The target was a UPF0033 domain-containing protein from Alphaproteobacteria: MENTPNGLLDAQGLKCPLPVLRARKSIRSIEIGAMLTVLATDPAAPDDFKAFCDQAGHELISSKDVDGVITITLRRGR

The starting binder was an antibody Fv, numbered here sequentially along each chain: VH: EVQLVESGGGVVQPGRSLRLSCAASGFTFSRRDMHWVRQAPGKGPEWVAVIYGPVDVPHSADSVKGRFTISRDNSFNTLYLQMNSLGPEDTAVYYCARRPELRPGRDGEKYLDFWGQGTLVTVSS VL: QSVLTQPPSVSGAPGQRVTISCTGSSSNTEFLENMHWYQQLPGRAPKLLIFDDDERPSGVPDRFSGSKSGTSASLAITGLQTEDEAYYYCQSFDSFLTVLVFGGGTKVTVL

Predicted starting complex, target first:
Amino acid sequence: MENTPNGLLDAQGLKCPLPVLRARKSIRSIEIGAMLTVLATDPAAPDDFKAFCDQAGHELISSKDVDGVITITLRRGR
Amino acid sequence: EVQLVESGGGVVQPGRSLRLSCAASGFTFSRRDMHWVRQAPGKGPEWVAVIYGPVDVPHSADSVKGRFTISRDNSFNTLYLQMNSLGPEDTAVYYCARRPELRPGRDGEKYLDFWGQGTLVTVSS
Amino acid sequence: QSVLTQPPSVSGAPGQRVTISCTGSSSNTEFLENMHWYQQLPGRAPKLLIFDDDERPSGVPDRFSGSKSGTSASLAITGLQTEDEAYYYCQSFDSFLTVLVFGGGTKVTVL
Repeated sequence: MENTPNGLLDAQGLKCPLPVLRARKSIRSIEIGAMLTVLATDPAAPDDFKAFCDQAGHELISSKDVDGVITITLRRGR
Repeated sequence: EVQLVESGGGVVQPGRSLRLSCAASGFTFSRRDMHWVRQAPGKGPEWVAVIYGPVDVPHSADSVKGRFTISRDNSFNTLYLQMNSLGPEDTAVYYCARRPELRPGRDGEKYLDFWGQGTLVTVSS
Repeated sequence: QSVLTQPPSVSGAPGQRVTISCTGSSSNTEFLENMHWYQQLPGRAPKLLIFDDDERPSGVPDRFSGSKSGTSASLAITGLQTEDEAYYYCQSFDSFLTVLVFGGGTKVTVL
């Protein structure tokens, strides 16, 4: 049985504003309601993605920093 | 000294399963993104899967999605590839490989700086 | 066919210069990032030769060099030696699909 795929963006090593710019593009490739997982290392990424989700009408689900690798999960709202 | 040693390859019939292992040493295993790459006879390498550390987020190629699962046991520094529903097209040498650490001031490091010796998987009847 | 196209073979005499091209050939080439190169000696695993278009890892001789212009990359080997006879693969990252992609390989033959 085929599931609607969630997306993954590897933005490790990228610095503001590149992770969000890449995510704007990647999120268009998944269905509305699907999840995008973003891997980042820029400490600004959690705040930048919260602002992105607020502006673009997406939902920030979680942001988890483990040893400098930040896993951000957001749901496409539009 | 960095080492990656693959094992678990062999000859199997179509439709069967195999589990590959890769024993790692000489670096902080759980933080590094680890990959499986395969190479069919006479062909170039084909990327199969990655597990991103330290949270262990898996991702795989469309050609194996749903059949192959990458995982690892960070307590034993061992990377795995569970291969189900094997077919002749899966015949290849399977390498584990690692991604380099990010350098300060550099954008992503999306290459493989160390490869194991490989383990051969042959799928034939 | 692979996303990255390489010639199947090139050859040169000892001391000569050879180049190996690697060109994006799909509609997704705009998402391909930096080019990396691997050397594979017979019976061995691939070994990183060039990364980030033009950088050499420690231990790789400076007679190996890389360059990239647009969607096309090149590996050059100057002062060709008999031990350079191997397969050479280019590799990039597709940032849209989040996958590594490899070329089909180029056999370098030393005459």

The site combined strand residues around target L8, D10, L39 and V69, loops carrying Q12, L14 and D67, and a helical face bearing R22, K25 and S29. At the start, heavy-chain CDR-H2 covered the strands, with Y52 hydrogen bonded to target D10, while CDR-H3 lay against target Q12 and L14. The light chain met the helix and, through T98, also held target L8. All structures and binding effects described here were computational predictions, with no experimental measurement behind them.

The first variant changed heavy-chain P to I at position 58, and computed binding went up sharply. The CDR-H2 proline had made no lasting contact, whereas isoleucine rested against target T4 and formed a backbone hydrogen bond with N3. Nearby, heavy-chain V55 also bonded to N3, and V57 met target P5. Removing proline frees a backbone NH and relaxes a constraint, which may have let the loop engage the target's N-terminal segment. This became the running best.

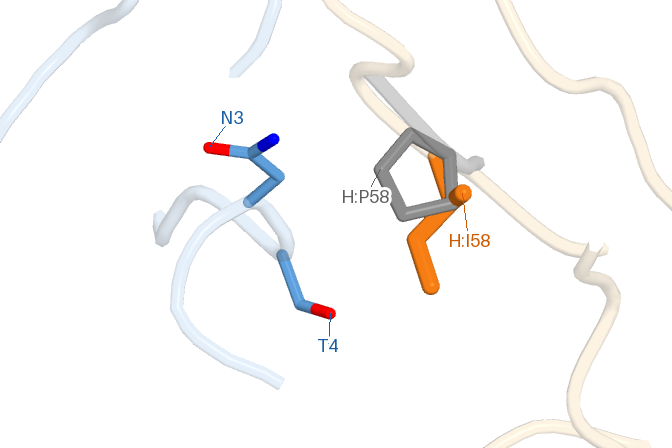
Heavy-chain P to I at position 58 beside target N3 and T4, with the old side chain gray, the new one orange and target residues blue. Dashes in these pictures mark polar contacts in a single prediction; only those that persist from model to model count as bonds in the text.

Heavy-chain R to N at position 99, together with light-chain F to N at position 31, sent computed binding far down. The original residues had only brushed target Q12 and K25, respectively, yet the variant could not be placed reliably on the target. Those light contacts did not explain the loss, and neither mutation could be singled out.

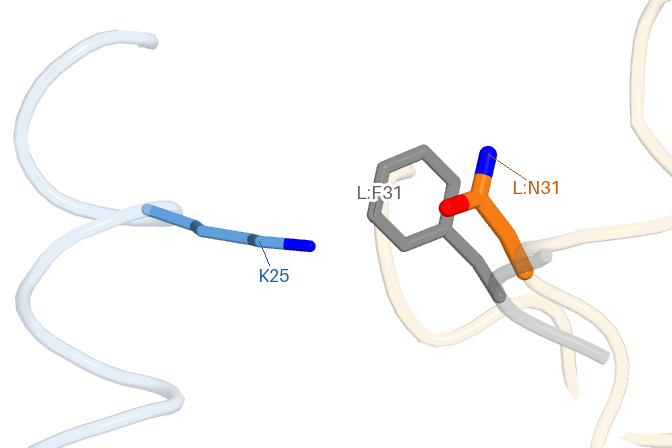
Light-chain F to N at position 31 near target K25, with the variant laid onto the earlier design's pose.

The next variant paired heavy-chain D to E at position 107 with light-chain E to W at position 30. Computed binding went down. The longer glutamate leaned on target L14, which aspartate had only grazed, while position 30 made no persistent contact with either side chain. Heavy-chain V55 and V57 lost their hold on target N3 and P5, possibly outweighing any local gain.

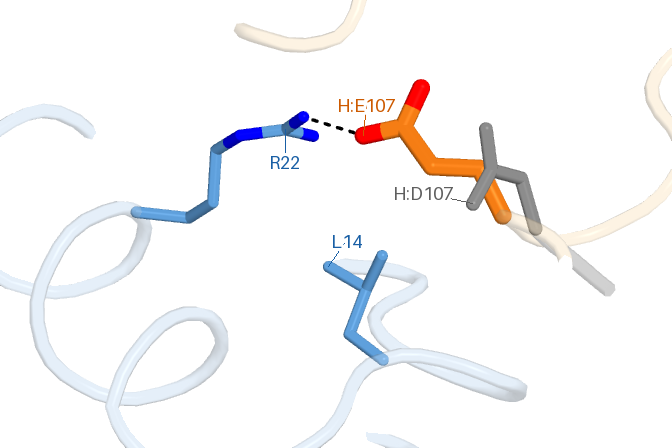
Heavy-chain D to E at position 107, with target L14 and R22.

Computed binding fell steeply with two heavy-chain mutations, V to W at position 57 and R to Q at position 99. Valine had nestled against target P5 and L8, and arginine had skimmed Q12, but no dependable arrangement emerged for the variant. Tryptophan may have been too bulky, although the loss of arginine could also have been responsible.

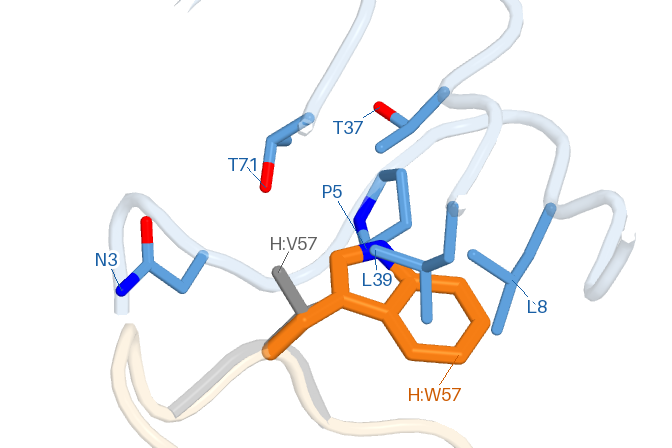
Heavy-chain V to W at position 57 near target P5, L8 and L39, with the variant laid onto the earlier design's pose.

On its own, light-chain E to Y at position 30 brought computed binding down by a large margin. The glutamate had lacked a consistent partner, and tyrosine made only glancing contact with target K25, while heavy-chain V57 parted from target P5. A negative charge may have suited the neighborhood of this lysine better than an aromatic ring, which would also fit the earlier tryptophan variant.

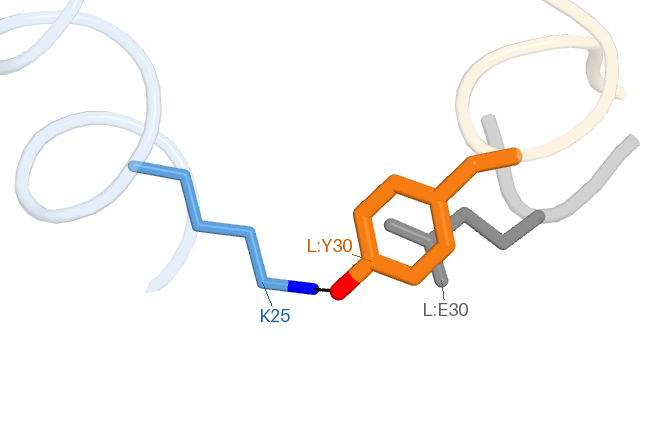
Light-chain E to Y at position 30, with target K25.

Changing heavy-chain D to P at position 107 left computed binding about level. Proline settled against target L14, a reasonable nonpolar partner, but heavy-chain I58 lost contact with target T4. The two effects may have offset each other, and the running best stood.

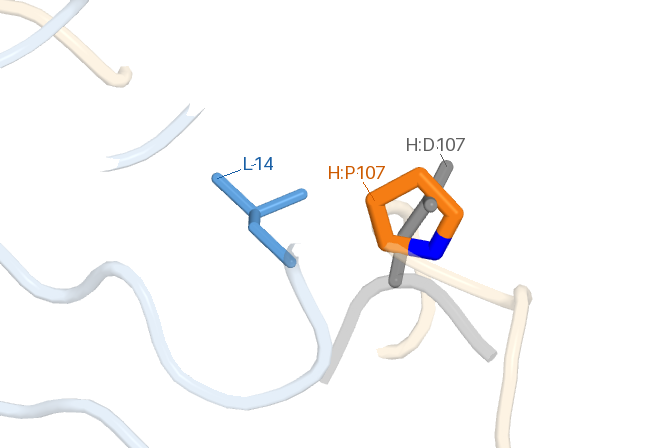
Heavy-chain D to P at position 107, with target L14.

Heavy-chain V to Y at position 57 was combined with heavy-chain G to S at position 108, and computed binding dropped heavily. Valine had contacted target P5 and L8, and glycine had lain lightly against Q12 and G13. The variant's position on the target was uncertain. Both mutations added volume close to the target, so either could have disturbed the fit.

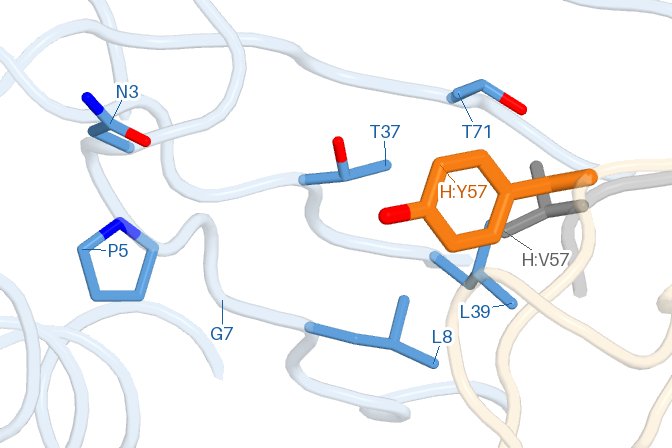
Heavy-chain V to Y at position 57, with target residues including P5, L8 and L39.

With heavy-chain I to V at position 58 and light-chain F to A at position 31, computed binding went down substantially. Neither smaller residue kept a regular contact. The heavy-chain links to target N3, T4 and P5 disappeared, as did the contact between light-chain F96 and target S29. A new salt bridge from light-chain E30 to target K25 evidently did not compensate, and the cost could not be divided between the mutations.

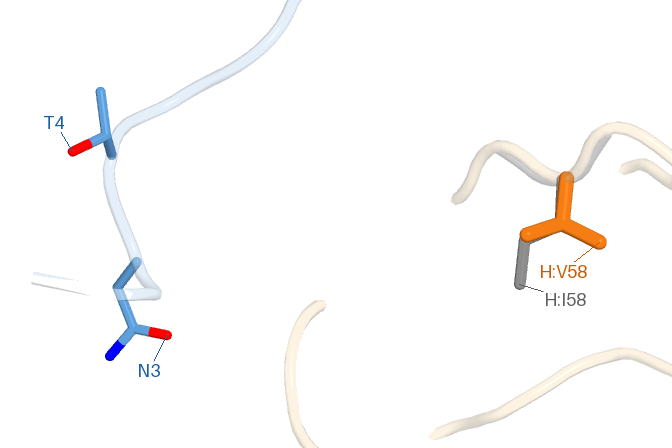
Heavy-chain I to V at position 58, with target N3 and T4.

A single mutation, heavy-chain Y to M at position 52, produced a large fall in computed binding. Tyrosine had lain across target L8, D10 and L39 while hydrogen bonding to D10. Methionine offers neither a flat ring nor a hydroxyl, and the variant had no well-defined placement, suggesting that nonpolar character alone was insufficient here.

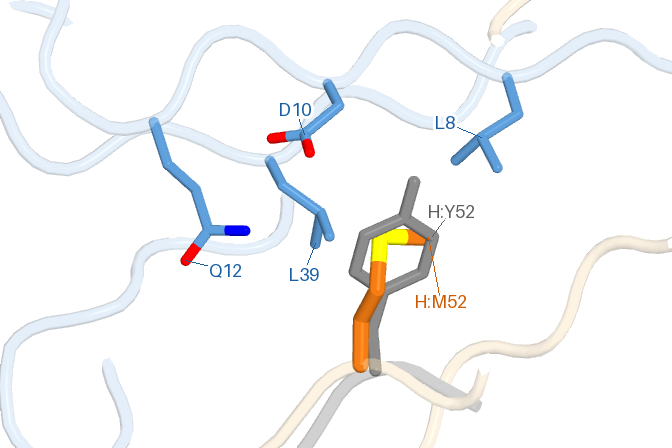
Heavy-chain Y to M at position 52, with target L8, D10, Q12 and L39.

Heavy-chain D to T at position 33 was then tried alongside heavy-chain D to P at position 107, and computed binding went up. Threonine gave up aspartate's faint contact with target Q12, and proline just reached Q12, G13 and L14. Heavy-chain R99 gained a salt bridge with target D10 and V55 met target V69, although V57 left target P5. Since proline alone had been neutral, threonine appeared to matter, by itself or in combination, perhaps because removing an acid freed R99 to pair with D10. Both mutations entered the running best.

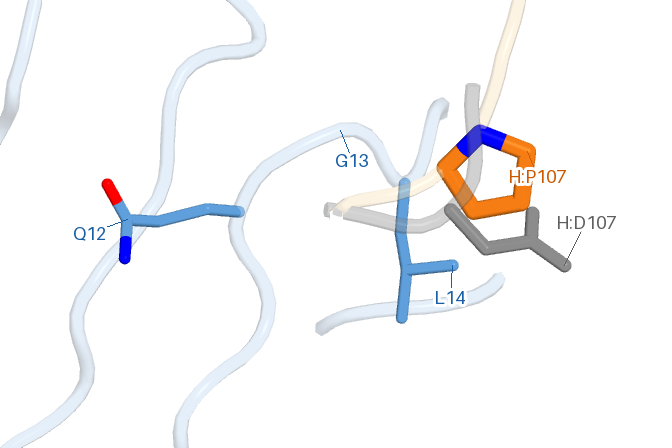
Heavy-chain D to P at position 107, with target Q12, G13 and L14.

Computed binding went down when the heavy chain was changed from G to L at position 108. In the running best, this glycine formed a backbone hydrogen bond with target Q12, which leucine did not retain. The close approach probably depended on glycine's small size or backbone freedom, consistent with the earlier variant containing serine.

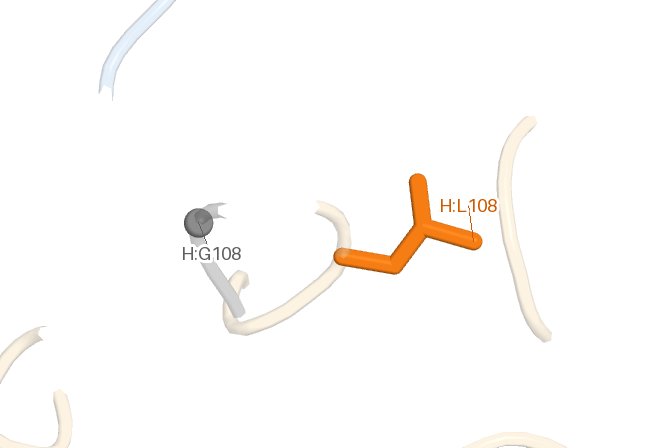
Heavy-chain G to L at position 108, with the old binder laid onto the new pose and no target residue close enough to be drawn.

Light-chain F to L at position 96 made little difference to computed binding. Phenylalanine had spanned target K25 and S29, whereas leucine kept only K25. Nonpolar contact with the lysine's aliphatic stem seemed sufficient, but the mutation was not carried forward.

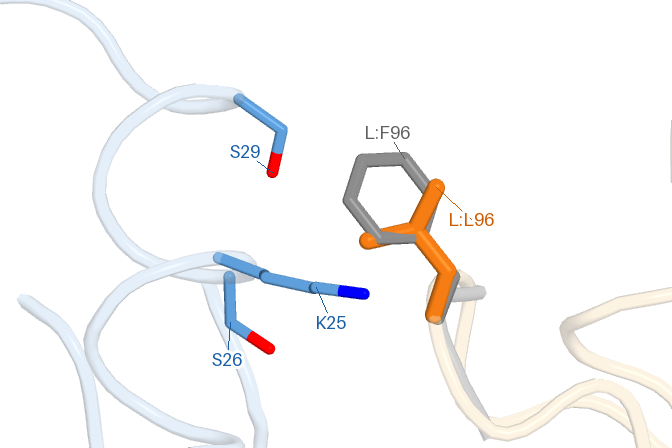
Light-chain F to L at position 96, with target K25, S26 and S29.

Heavy-chain Y to D at position 52 took computed binding sharply down. Aspartate still touched target L39 and found a hydrogen bond to Q12, but it lost L8 and put a negative charge beside D10, where tyrosine had made a hydrogen bond. Heavy-chain V57 picked up target T37, and V55 lost target V69. Charge repulsion probably added to the cost of losing the ring and hydroxyl.

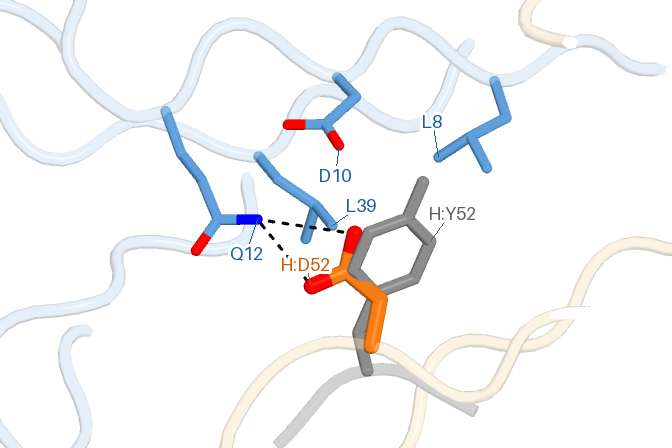
Heavy-chain Y to D at position 52, with target L8, D10, Q12 and L39.

When heavy-chain P was changed to A at position 100, computed binding went up. Neither residue maintained contact with the target, so the contacts offered no explanation. Releasing the proline may have helped CDR-H3 adopt a suitable shape. This variant became the running best.

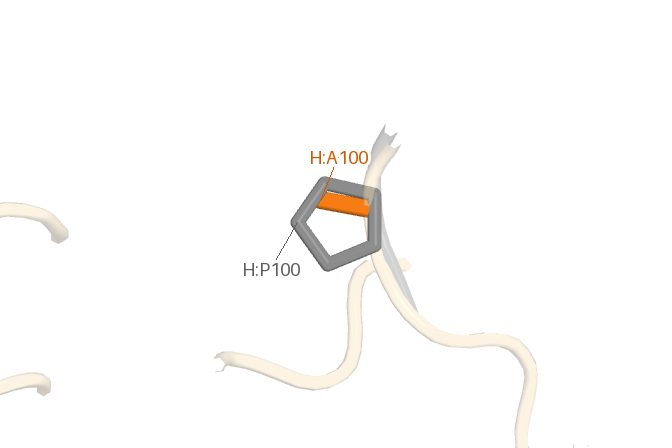
Heavy-chain P to A at position 100, with no target residue close enough to be drawn.

The combination of heavy-chain L to N at position 102 and light-chain T to W at position 98 drove computed binding far down. Asparagine stayed against target Q12. Tryptophan kept threonine's hydrogen bond to the target L8 backbone, added one to S26, and spread over G7, I30 and L36. However, heavy-chain Y52 lost its bond to target D10, light-chain E30 and F96 lost target K25, and heavy-chain K110 approached the like-charged target R22. The new contacts apparently came at the expense of more useful ones.

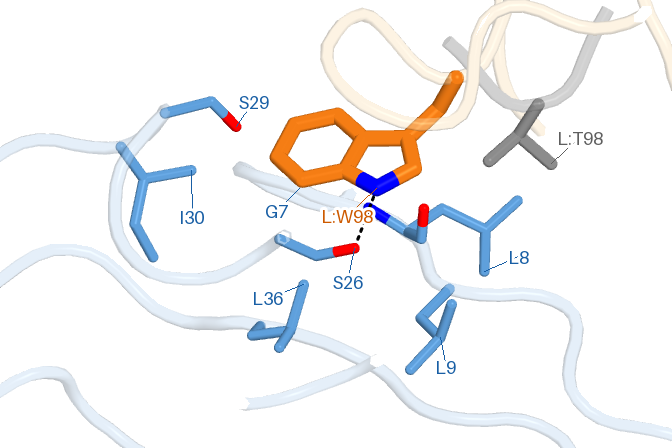
Light-chain T to W at position 98, with target residues including L8, S26, I30 and L36.

Heavy-chain V to F at position 57, tested alone, lowered computed binding greatly. Valine had rested on target L8, but the ring lay on T37, L39 and T71 instead. Despite new contacts elsewhere, heavy-chain P54 lost target V69, V55 lost target V66, and the salt bridge between light-chain E33 and target R22 broke. A ring here probably displaced the binder, in keeping with the tryptophan and tyrosine variants.

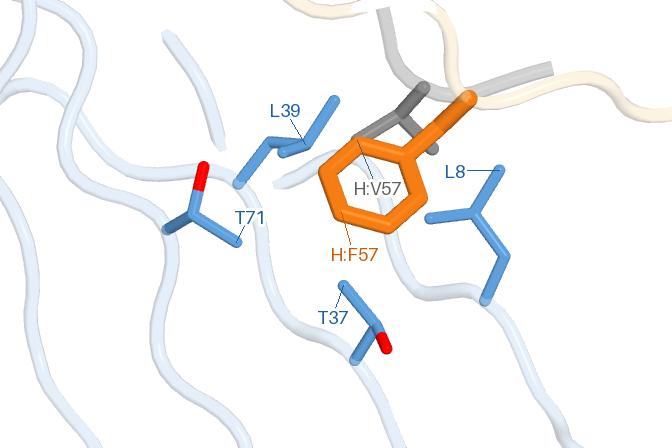
Heavy-chain V to F at position 57, with target L8, T37, L39 and T71.

For light-chain T to L at position 98, computed binding went down steeply. Leucine contacted target L8 and L9 but lacked the hydrogen bond to the L8 backbone, and light-chain F96 slipped off target K25. Tryptophan had kept that bond in a variant that also lost ground, so threonine's advantage probably lay in combining hydrogen bonding with compact size.

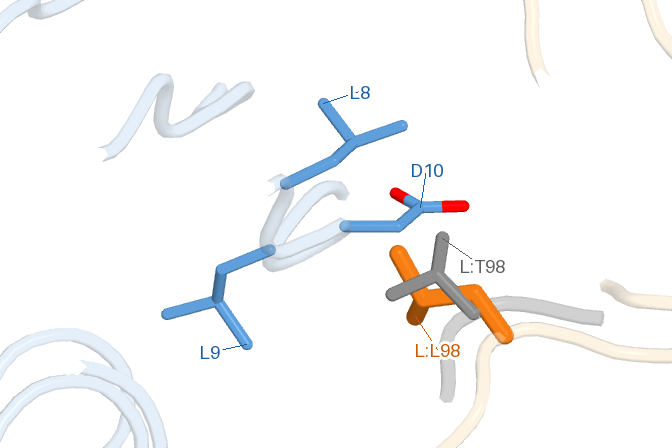
Light-chain T to L at position 98, with target L8, L9 and D10.

The best design overall carried four heavy-chain mutations: D to T at position 33, P to I at position 58, P to A at position 100 and D to P at position 107. Its computed binding was far above that of the start, and its interface was predicted with confidence, although the early contacts with target N3, T4 and P5 did not persist.

Its sequence was: VH: EVQLVESGGGVVQPGRSLRLSCAASGFTFSRRTMHWVRQAPGKGPEWVAVIYGPVDVIHSADSVKGRFTISRDNSFNTLYLQMNSLGPEDTAVYYCARRAELRPGRPGEKYLDFWGQGTLVTVSS VL: QSVLTQPPSVSGAPGQRVTISCTGSSSNTEFLENMHWYQQLPGRAPKLLIFDDDERPSGVPDRFSGSKSGTSASLAITGLQTEDEAYYYCQSFDSFLTVLVFGGGTKVTVL

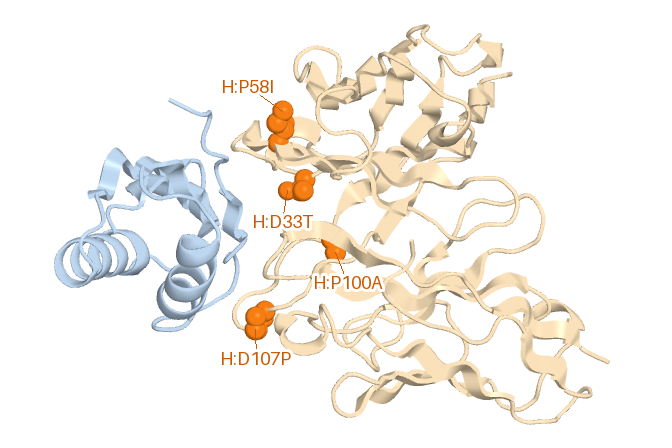
The whole final complex, with the target pale blue, the binder pale orange and side chains that differ from the start as orange spheres.

On the target's strands, the predictions favored tyrosine at heavy-chain 52 to cover L39 and hydrogen bond to D10, with heavy-chain R99 supplying a positive partner for D10. Compact nonpolar residues suited the surrounding surface, with heavy-chain P54 and V55 on target V66 and V69, and V57 on target L8. A small hydrogen-bonding threonine at light-chain 98 held L8 as well, and glycine was preferred at heavy-chain 108, near target Q12.

Farther out, the modelled interface matched charges: light-chain E30 with target K25, light-chain E33 with target R22, and heavy-chain R31 with target D67. Light-chain 96 accepted either phenylalanine or leucine. The predictions argued against proline at heavy-chain 58 and 100, aromatic rings at heavy-chain 57 or light-chain 30, larger residues at light-chain 98, and negative charge beside target D10.